Nanobody mutations against a HEPN domain protein

The binder covers a helix near the target's N terminus and an adjoining loop, a surface that mixes hydrophobic and polar side chains. The target is a HEPN domain-containing protein from Planctomycetota, possibly one domain of it, and the binder is a 120-residue nanobody. All structures and binding changes here are computed by a model, not measured.

Target: MSLSDVQRRHIVEVRLANAEQMLVDASNMLDGGSLRSAANRCYYAVFYAASALAMRDNRTFHKHSGVISYFDAAYVKTGRLSKELGGIIRRAFDQRCETDYDDLVELRRDEVSETLQQARRFVAEVKSLLQTT

Starting nanobody: QVQLQESGGGSVQAGGSLRLSCVASGSDLRFEIMDWYRQAPGKQRELVAGITSDGTIYYGDFVKGRFTISRDNAKNTVYLQMDSLKPEDTAVYYCAALRDPGFGGVDLYWGHGTQVTVSS

Co-folded model of the target and the binder:
């Protein structure tokens, strides 16, 4: 059974709100020195933003990689969003896979700070796109 | 798994009132939306009322203040108070719950429905 327009729009709003909350959490975790947790939240911020676009387009997926591939194909390769955003989400996804399963991966504060800045850019550009279309 | 069970339906005279309940059971009952829909014979299913996880409430245009949706999170229950009932409100009323599982999917659950019959 397909979603109603109201249901679909609400999920878009929820996913964007989650993305914003993840950015807040990431910032707090970075300030507190919890580098792995901060990087994890940066990934979920960009992921929730991308999945809000997918939901706006009435697309659902069974795993994270489906959302990421759709974002690339529908928004990056078409020029609707910049290539830099494709790099941001792909790098964040790869890093999340590494840090979640490998305790030997070391993160530096300056690297996580840059990741957070890129996640903020990603979320802001997705929000702007959703507001104008 | 999630199950939704409606109750509170029945027969009532025009102008009367009914209160529908929908109890959710199972695992992970944090829904983004809980809705009521109705379907009369030969008609398409239509939205009656809904409530979001952040407390936003919305109604179908035909409700015109006659119905009130509410939620009791402690009981995993959503209610539909139906006042000033009309014969046109006769339908099977369905509860629906929508959850975002977090990986880019959507989980949509439906109850079995409860019959409401309004006599003139």
């Amino acid at each position: 059974m397909s979603l109603s327009d109201v249901q679909r729009r609400h999920i878009v709003e929820v996913r964007l709100a989650n993305a914003e909350q993840m950015l807040v959490d990431a910032s707090n975790m970075l300030d507190g020195g919890s580098l792995r947790s901060a990087a994890n939240r940066c990934y979920y911020a960009v992921f929730y933003a991308a999945s809000a676009l997918a939901m706006r387009d009435n697309r659902t997926f069974h795993k994270h990689s489906g959302v990421i591939s759709y974002f690339d194909a529908a928004y990056v390769k078409t020029g609707r969003l910049s290539k830099e955003l494709g790099g941001i989400i792909r790098r964040a996804f790869d890093q999340r896979c590494e840090t979640d399963y490998d305790d030997l991966v070391e993160l530096r504060r300056d690297e996580v700070s840059e990741t957070l800045q890129q996640a903020r850019r990603f979320v802001a550009e997705v929000k702007s796109l959703l507001q104008t279309t | 798994q999630v199950q939704l069970q409606e109750s509170g339906g029945g027969s009532v005279q025009a102008g009367g009132s009914l209160r529908l309940s929908c109890v959710a059971s199972g695992s992970d009952l944090r829904f983004e939306i809980m809705d009521w829909y109705r379907q009369a014979p030969g008609k398409q299913r239509e939205l009656v009322a809904g409530i979001t996880s952040d407390g936003t409430i919305y109604y179908g245009d035909f409700v015109k203040g006659r119905f009130t949706i509410s939620r009791d999170n402690a009981k995993n229950t959503v209610y539909l108070q139906m006042d000033s009932l009309k014969p046109e409100d006769t339908a099977v009323y369905y509860c629906a719950a929508l959850r975002d599982p977090g990986f880019g999917g959507v989980d949509l659950y439906w109850g079995h429905g409860t019959q409401v019959t309004v006599s003139s």

Numbering runs sequentially along each chain, not by an antibody scheme. Initially, CDR1 and CDR2 lie against target V6, Q7, H10 and I11, while CDR3 reaches target R15 and the loop from T60 to K63. Mutations are always in the binder, and each trial is compared with the parent sequence, the best design up to that point.

Trial 1. Y58T, L98F, G104D and G105K are predicted to weaken binding greatly. In the parent, Y58 rests on target V6, L98 meets Q7 and I11, and both glycines form backbone hydrogen bonds with target F61. The variant has no reliable pose, so the cause is unclear, though charged side chains may fit poorly in this close approach. The parent stays.

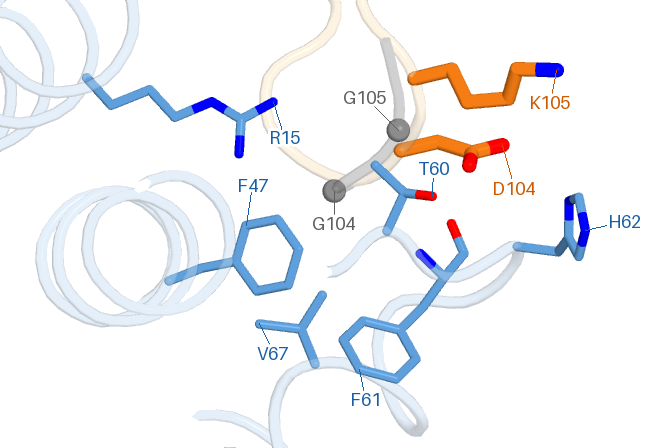
G104D and G105K near target R15, F61 and H62, with old side chains in gray, new ones in orange and target residues in blue. The close-ups each come from a single predicted structure, whose polar contacts are dashed; only those that persist from model to model count as bonds in the text.

Trial 2. D35G in CDR1 is favored by the calculation. It removes a hydrogen bond to target Q7, and G104 loses its backbone bond to target F61. Meanwhile, binder R45 reaches target M1, S53 hydrogen-bonds to H10, and D54 approaches the like-charged E13. The gain may come from this resettling, since the glycine itself makes no steady contact. D35G is carried forward.

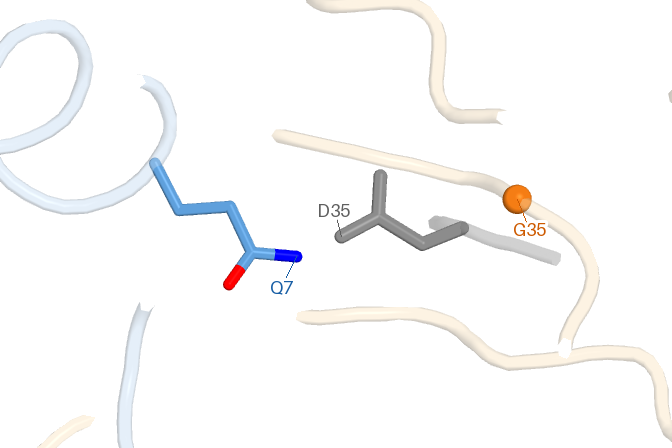
D35G beside target Q7.

Trial 3. L98E, F103L, G104A and V106N give a much poorer predicted binder, with no dependable pose. In the parent, F103 lies against target F47 and H62 to H64, the G104 backbone bonds to R15, V106 covers L3 and I11, and L98 grazes L3. Polar groups at 98 and 106 plausibly suit those hydrophobic neighbors badly, but no mutation is isolated. All are dropped.

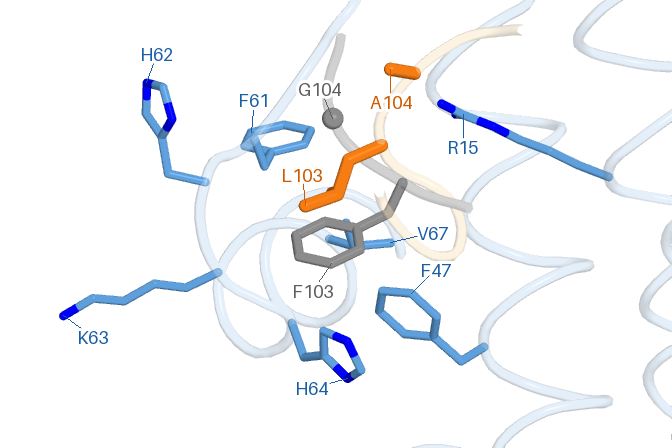
F103L and G104A near target R15, F47 and F61 to H64.

Trial 4. G104L alone is predicted to be very harmful. The glycine's backbone hydrogen-bonds to target R15, whereas the leucine variant cannot be placed with confidence. In this parent, a bulky residue next to F103 may crowd the site or restrict the turn of CDR3. The parent is unchanged.

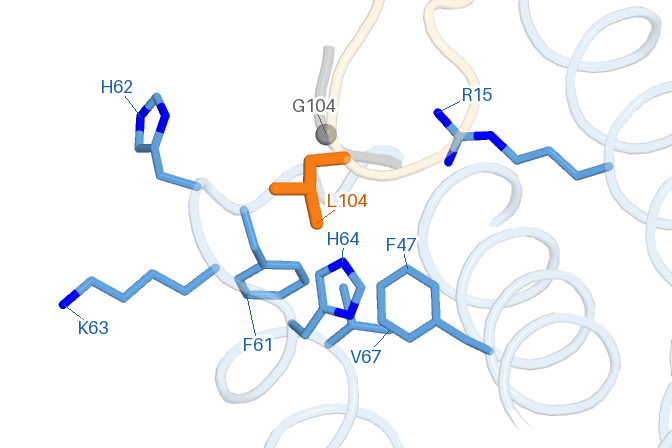
G104L near target R15, F47 and F61 to H64.

Trial 5. I33V, G35D, D54Y and Y58T are predicted to strengthen binding greatly. The pose shifts, placing V33 on target H10 and I11 and restoring the D35 bond to Q7. Y54 lies on target V14 and A17, replacing an acid that sat near E13, which probably trades repulsion for hydrophobic contact. T58 keeps target V6 and hydrogen-bonds to H10 instead of Q7, while framework Y37 and L47 gain contacts with S4 and V6. The mutations share the credit and all enter the parent sequence.

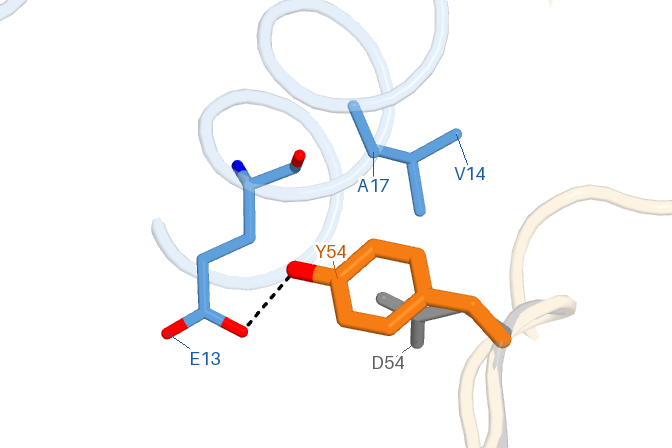
D54Y near target E13, V14 and A17, with the old binder laid onto the new pose.

Trial 6. F103G is predicted to be harmless, leaving binding about the same. The ring's contact with target F61, H62 and K63 gives way to a glycine that only brushes the area. Binder E32 gains a salt bridge to target R15, which may compensate. The ring appears dispensable here, but without a gain the parent keeps it.

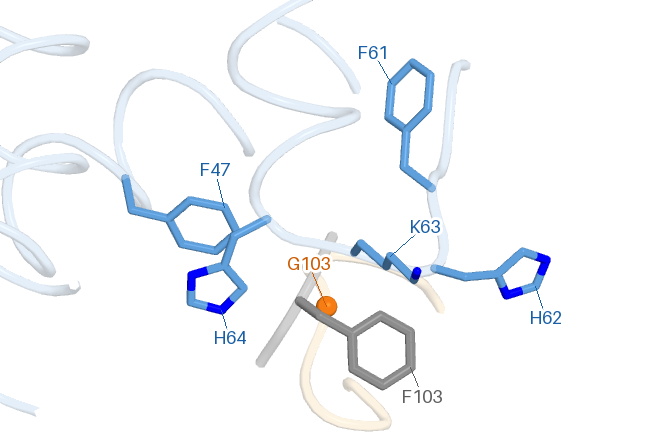
F103G beside target F47 and F61 to H64.

Trial 7. The calculation strongly disfavors Y54H, L98Y, G102Y and D107F. H54 keeps target V14 and A17 and adds a hydrogen bond to N18, while Y98 holds L3 and I11 but loses Q7. Y102 retains the backbone bond to target H64, and position 107 still makes no steady contact. These modest changes do not explain so large a loss. None is kept.

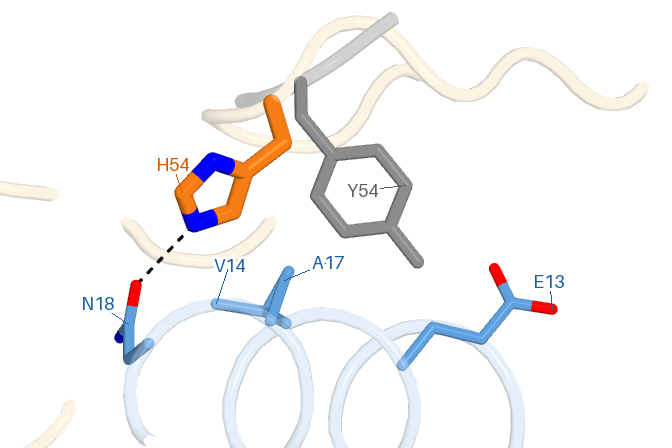
Y54H beside target E13, V14, A17 and N18.

Trial 8. V33I, D35Q, T56L and D107W are predicted to destabilize the complex substantially. I33 adds target V14 to its contacts, Q35 still bonds to Q7, L56 leans on E13, and W107 finds no steady partner. However, binder Y37 loses its bond to target S4, and T58 leaves V6. The larger side chains may displace the nanobody from that end of the helix. The parent stands.

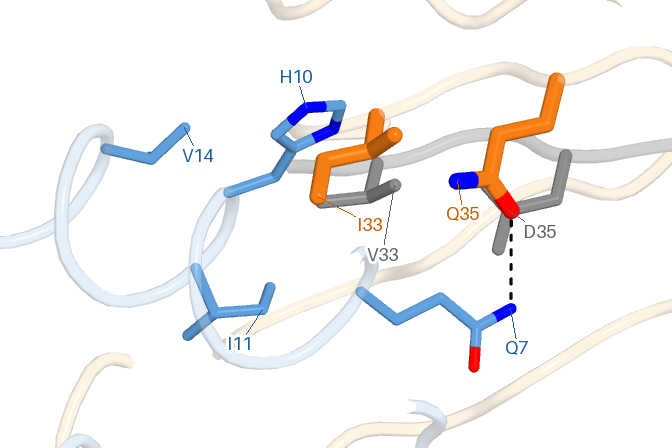
V33I and D35Q against target Q7, H10, I11 and V14.

Trial 9. S53I, P101R, F103G and G104L yield a better predicted binder. I53 rests on target V14, which serine only grazed, and R101 has no steady contact. L104 nestles against target F47 and F61 to H64 while keeping the backbone bond to F61, and the G103 backbone bonds to R15. Leucine thus takes over the site that F103 occupied. The contrast with trial 4 suggests that it needs a small neighbor, although other positions also differ. All four are carried forward.

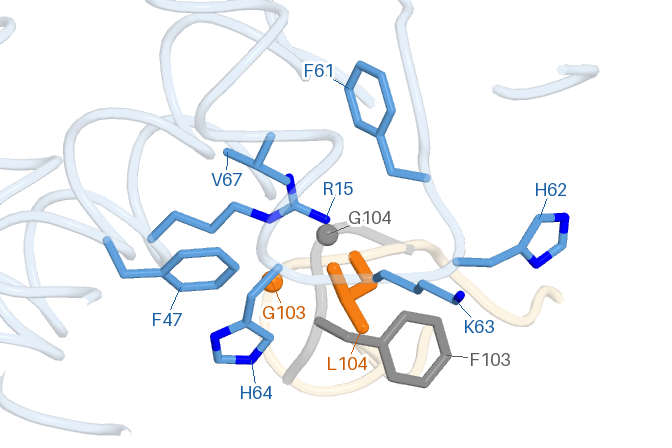
G104L and F103G among target R15, F47 and F61 to H64.

Trial 10. V33I, T52S, Y54F and G103P are predicted to weaken binding sharply. I33 keeps target H10 and I11, but S52 exchanges V14 for a hydrogen bond to E13, and F54 lacks the hydroxyl to bond with N18. P103 reaches target F47, Y48 and S51, while binder T58 loses a bond to R9. Lost contacts along the helix may outweigh the new ones. The set is discarded.

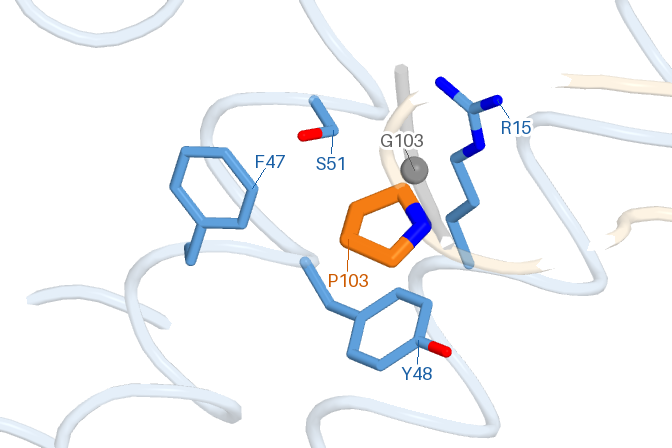
G103P beside target R15, F47, Y48 and S51.

Trial 11. With I53L, predicted binding is essentially unchanged. Isoleucine touches target V14, whereas leucine makes no steady contact. That contact therefore seems to matter little, perhaps because binder E32, T52 and Y54 also cover V14. The parent retains I53.

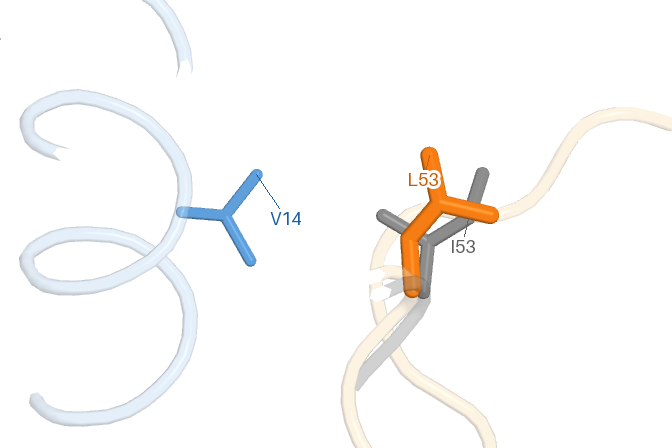
I53L near target V14.

Trial 12. T58S, G103Q, L104Q and L108Y are strongly disfavored by the calculation. S58 keeps hydrogen bonds to target R9 and H10 but loses V6, and Y108 moves from L3 to M1 and S2. Q103 takes up contact with target F61 to H64, while Q104 has no steady partner. Glutamine is probably a poor substitute for leucine against the aromatic residues here, though the change is not isolated. Nothing carries over.

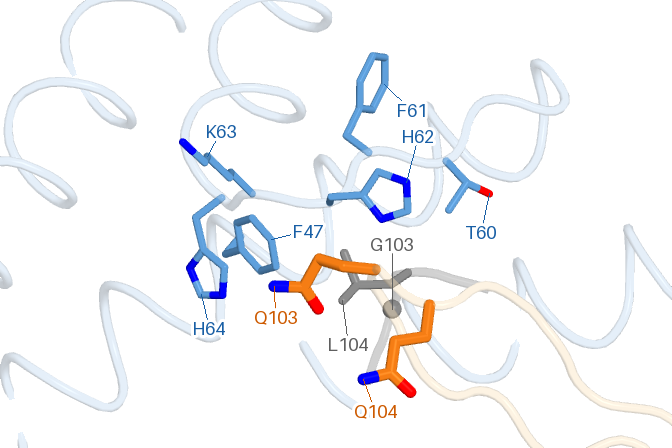
G103Q and L104Q near target F47 and T60 to H64, with the old binder laid onto the new pose.

Trial 13. E32Y, T52I, L98I and V106L make a far poorer predicted binder. Y32 loses target V14, I52 keeps H10 and V14, I98 loses L3, and L106 extends to M55. Elsewhere, binder T58 parts from target V6 and R9. The hydrophobic replacements may have the wrong shapes to keep the whole helix engaged. The parent remains.

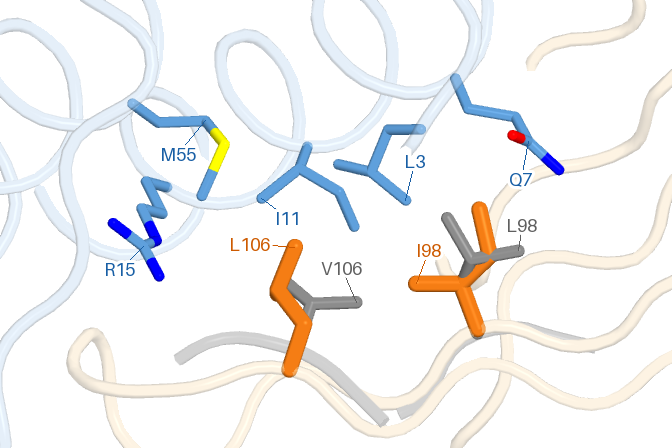
V106L and L98I near target L3, Q7, I11 and M55.

Trial 14. T52R, L98I, G103T and L104I are predicted to be highly harmful. R52 gains a salt bridge to target E13 but leaves H10, and I98 again loses L3. T103 moves against target F47, K63, H64 and V67, while I104 keeps only the backbone bond to F61. Binder D35 also loses its bond to Q7. The salt bridge apparently cannot offset these losses, and the mutations are set aside.

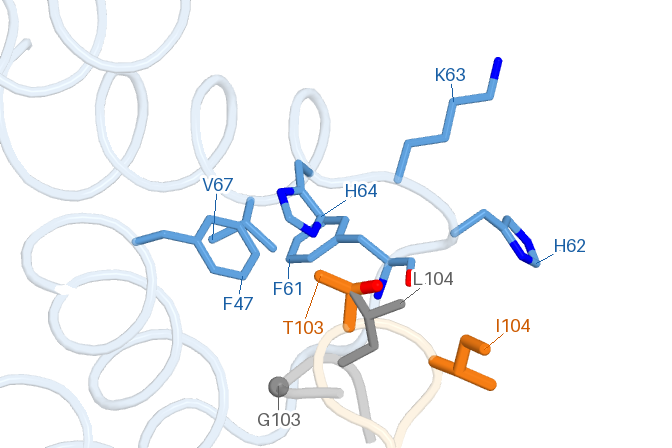
G103T and L104I near target F47, F61 to H64 and V67, with the old binder laid onto the new pose.

Trial 15. G50H, L98P, D100P and V106I are predicted to destabilize the complex severely, and no trustworthy pose emerges. In the parent, G50 skims target H10, L98 and V106 cover L3 and I11, and D100 forms a salt bridge with R15. The prolines remove that charge pair and may distort CDR3, while histidine may lack room at 50. The parent is retained.

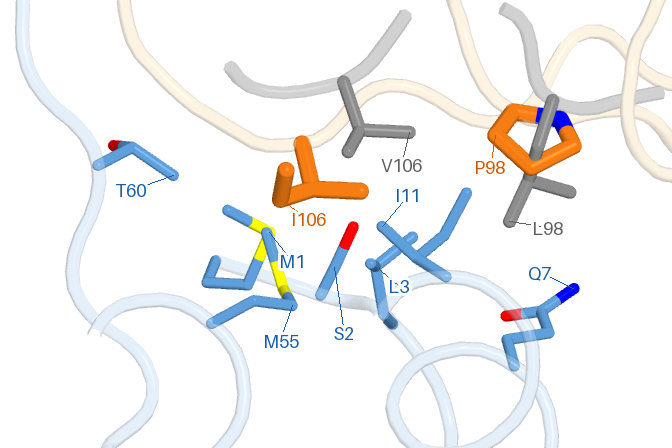
V106I and L98P near target L3, Q7 and I11, with the variant laid onto the earlier design's pose.

Trial 16. G103D is predicted to weaken binding. In place of glycine's backbone bond to target R15, aspartate contacts F47 and K63 and hydrogen-bonds to H62 and H64. Binder L104 loses target F61, including the backbone bond, and K63. This single change supports the inference that a side chain at 103 competes with L104 for the same site. Glycine stays.

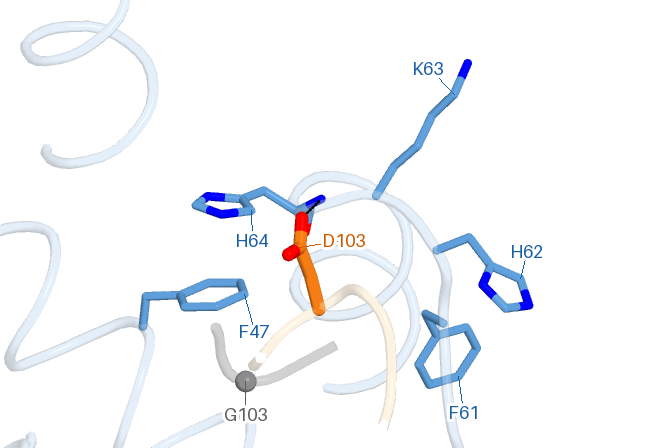
G103D beside target F47 and F61 to H64, with the old binder laid onto the new pose.

Trial 17. The calculation heavily disfavors T52G, Y54I, A96S and L98D, leaving the pose uncertain. In the parent, T52 and Y54 cover target H10, V14, A17 and N18, A96 just reaches Q7, and L98 lies on L3, Q7 and I11. Stripping back CDR2 and placing an acid on a hydrophobic patch could each contribute. None is adopted.

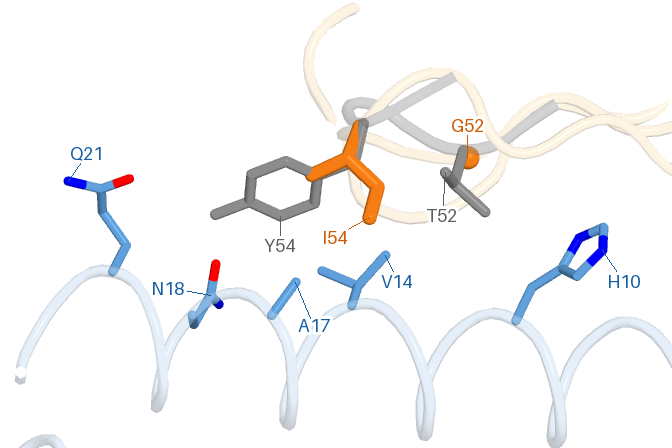
Y54I and T52G near target H10, V14, A17 and N18, with the variant laid onto the earlier design's pose.

The best design is the one from trial 9, a far better predicted binder than the start, with a confidently modelled interface. It carries I33V, S53I, D54Y, Y58T, P101R, F103G and G104L, with position 35 back to aspartate.

Final nanobody: QVQLQESGGGSVQAGGSLRLSCVASGSDLRFEVMDWYRQAPGKQRELVAGITIYGTITYGDFVKGRFTISRDNAKNTVYLQMDSLKPEDTAVYYCAALRDRGGLGVDLYWGHGTQVTVSS

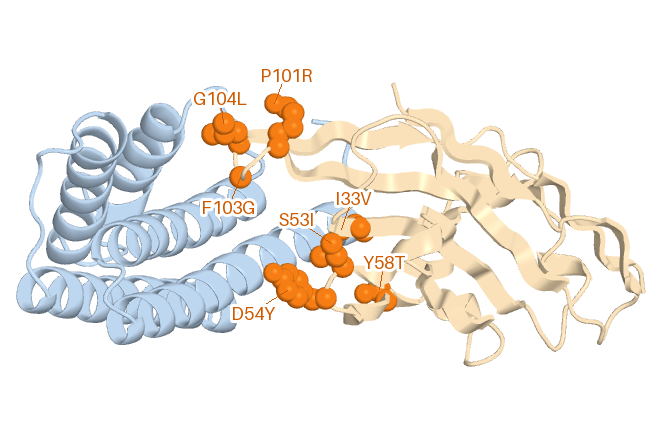
The final complex, with the target in pale blue, the binder in pale orange and side chains that differ from the start as orange spheres.

Along the target helix, the predictions favor close hydrophobic coverage edged with hydrogen bonds. Compact binder V33 and T52 cover target H10, I11 and V14, and L98 and V106 cover L3 and I11. Y54 offers a ring to target V14 and A17 and a hydroxyl to N18, while T58 touches V6 and bonds to R9 and H10. Acidic D100 pairs with target R15. D35 bonds to Q7, though glycine was favored there in the starting design. Most of these preferences come from grouped mutations and remain tentative.

At target F47 and the F61 to H64 loop, the predictions favor a single hydrophobic side chain, best supplied by L104 with glycine at 103 and a backbone bond to F61. Position 53 accepts isoleucine or leucine. The calculations argue against bulk at both 103 and 104, aspartate at 103 and, less directly, an acid near target E13 or polar replacements for binder L98, L104 and V106. New hydrogen bonds and salt bridges are not favored when they come at the cost of this fit.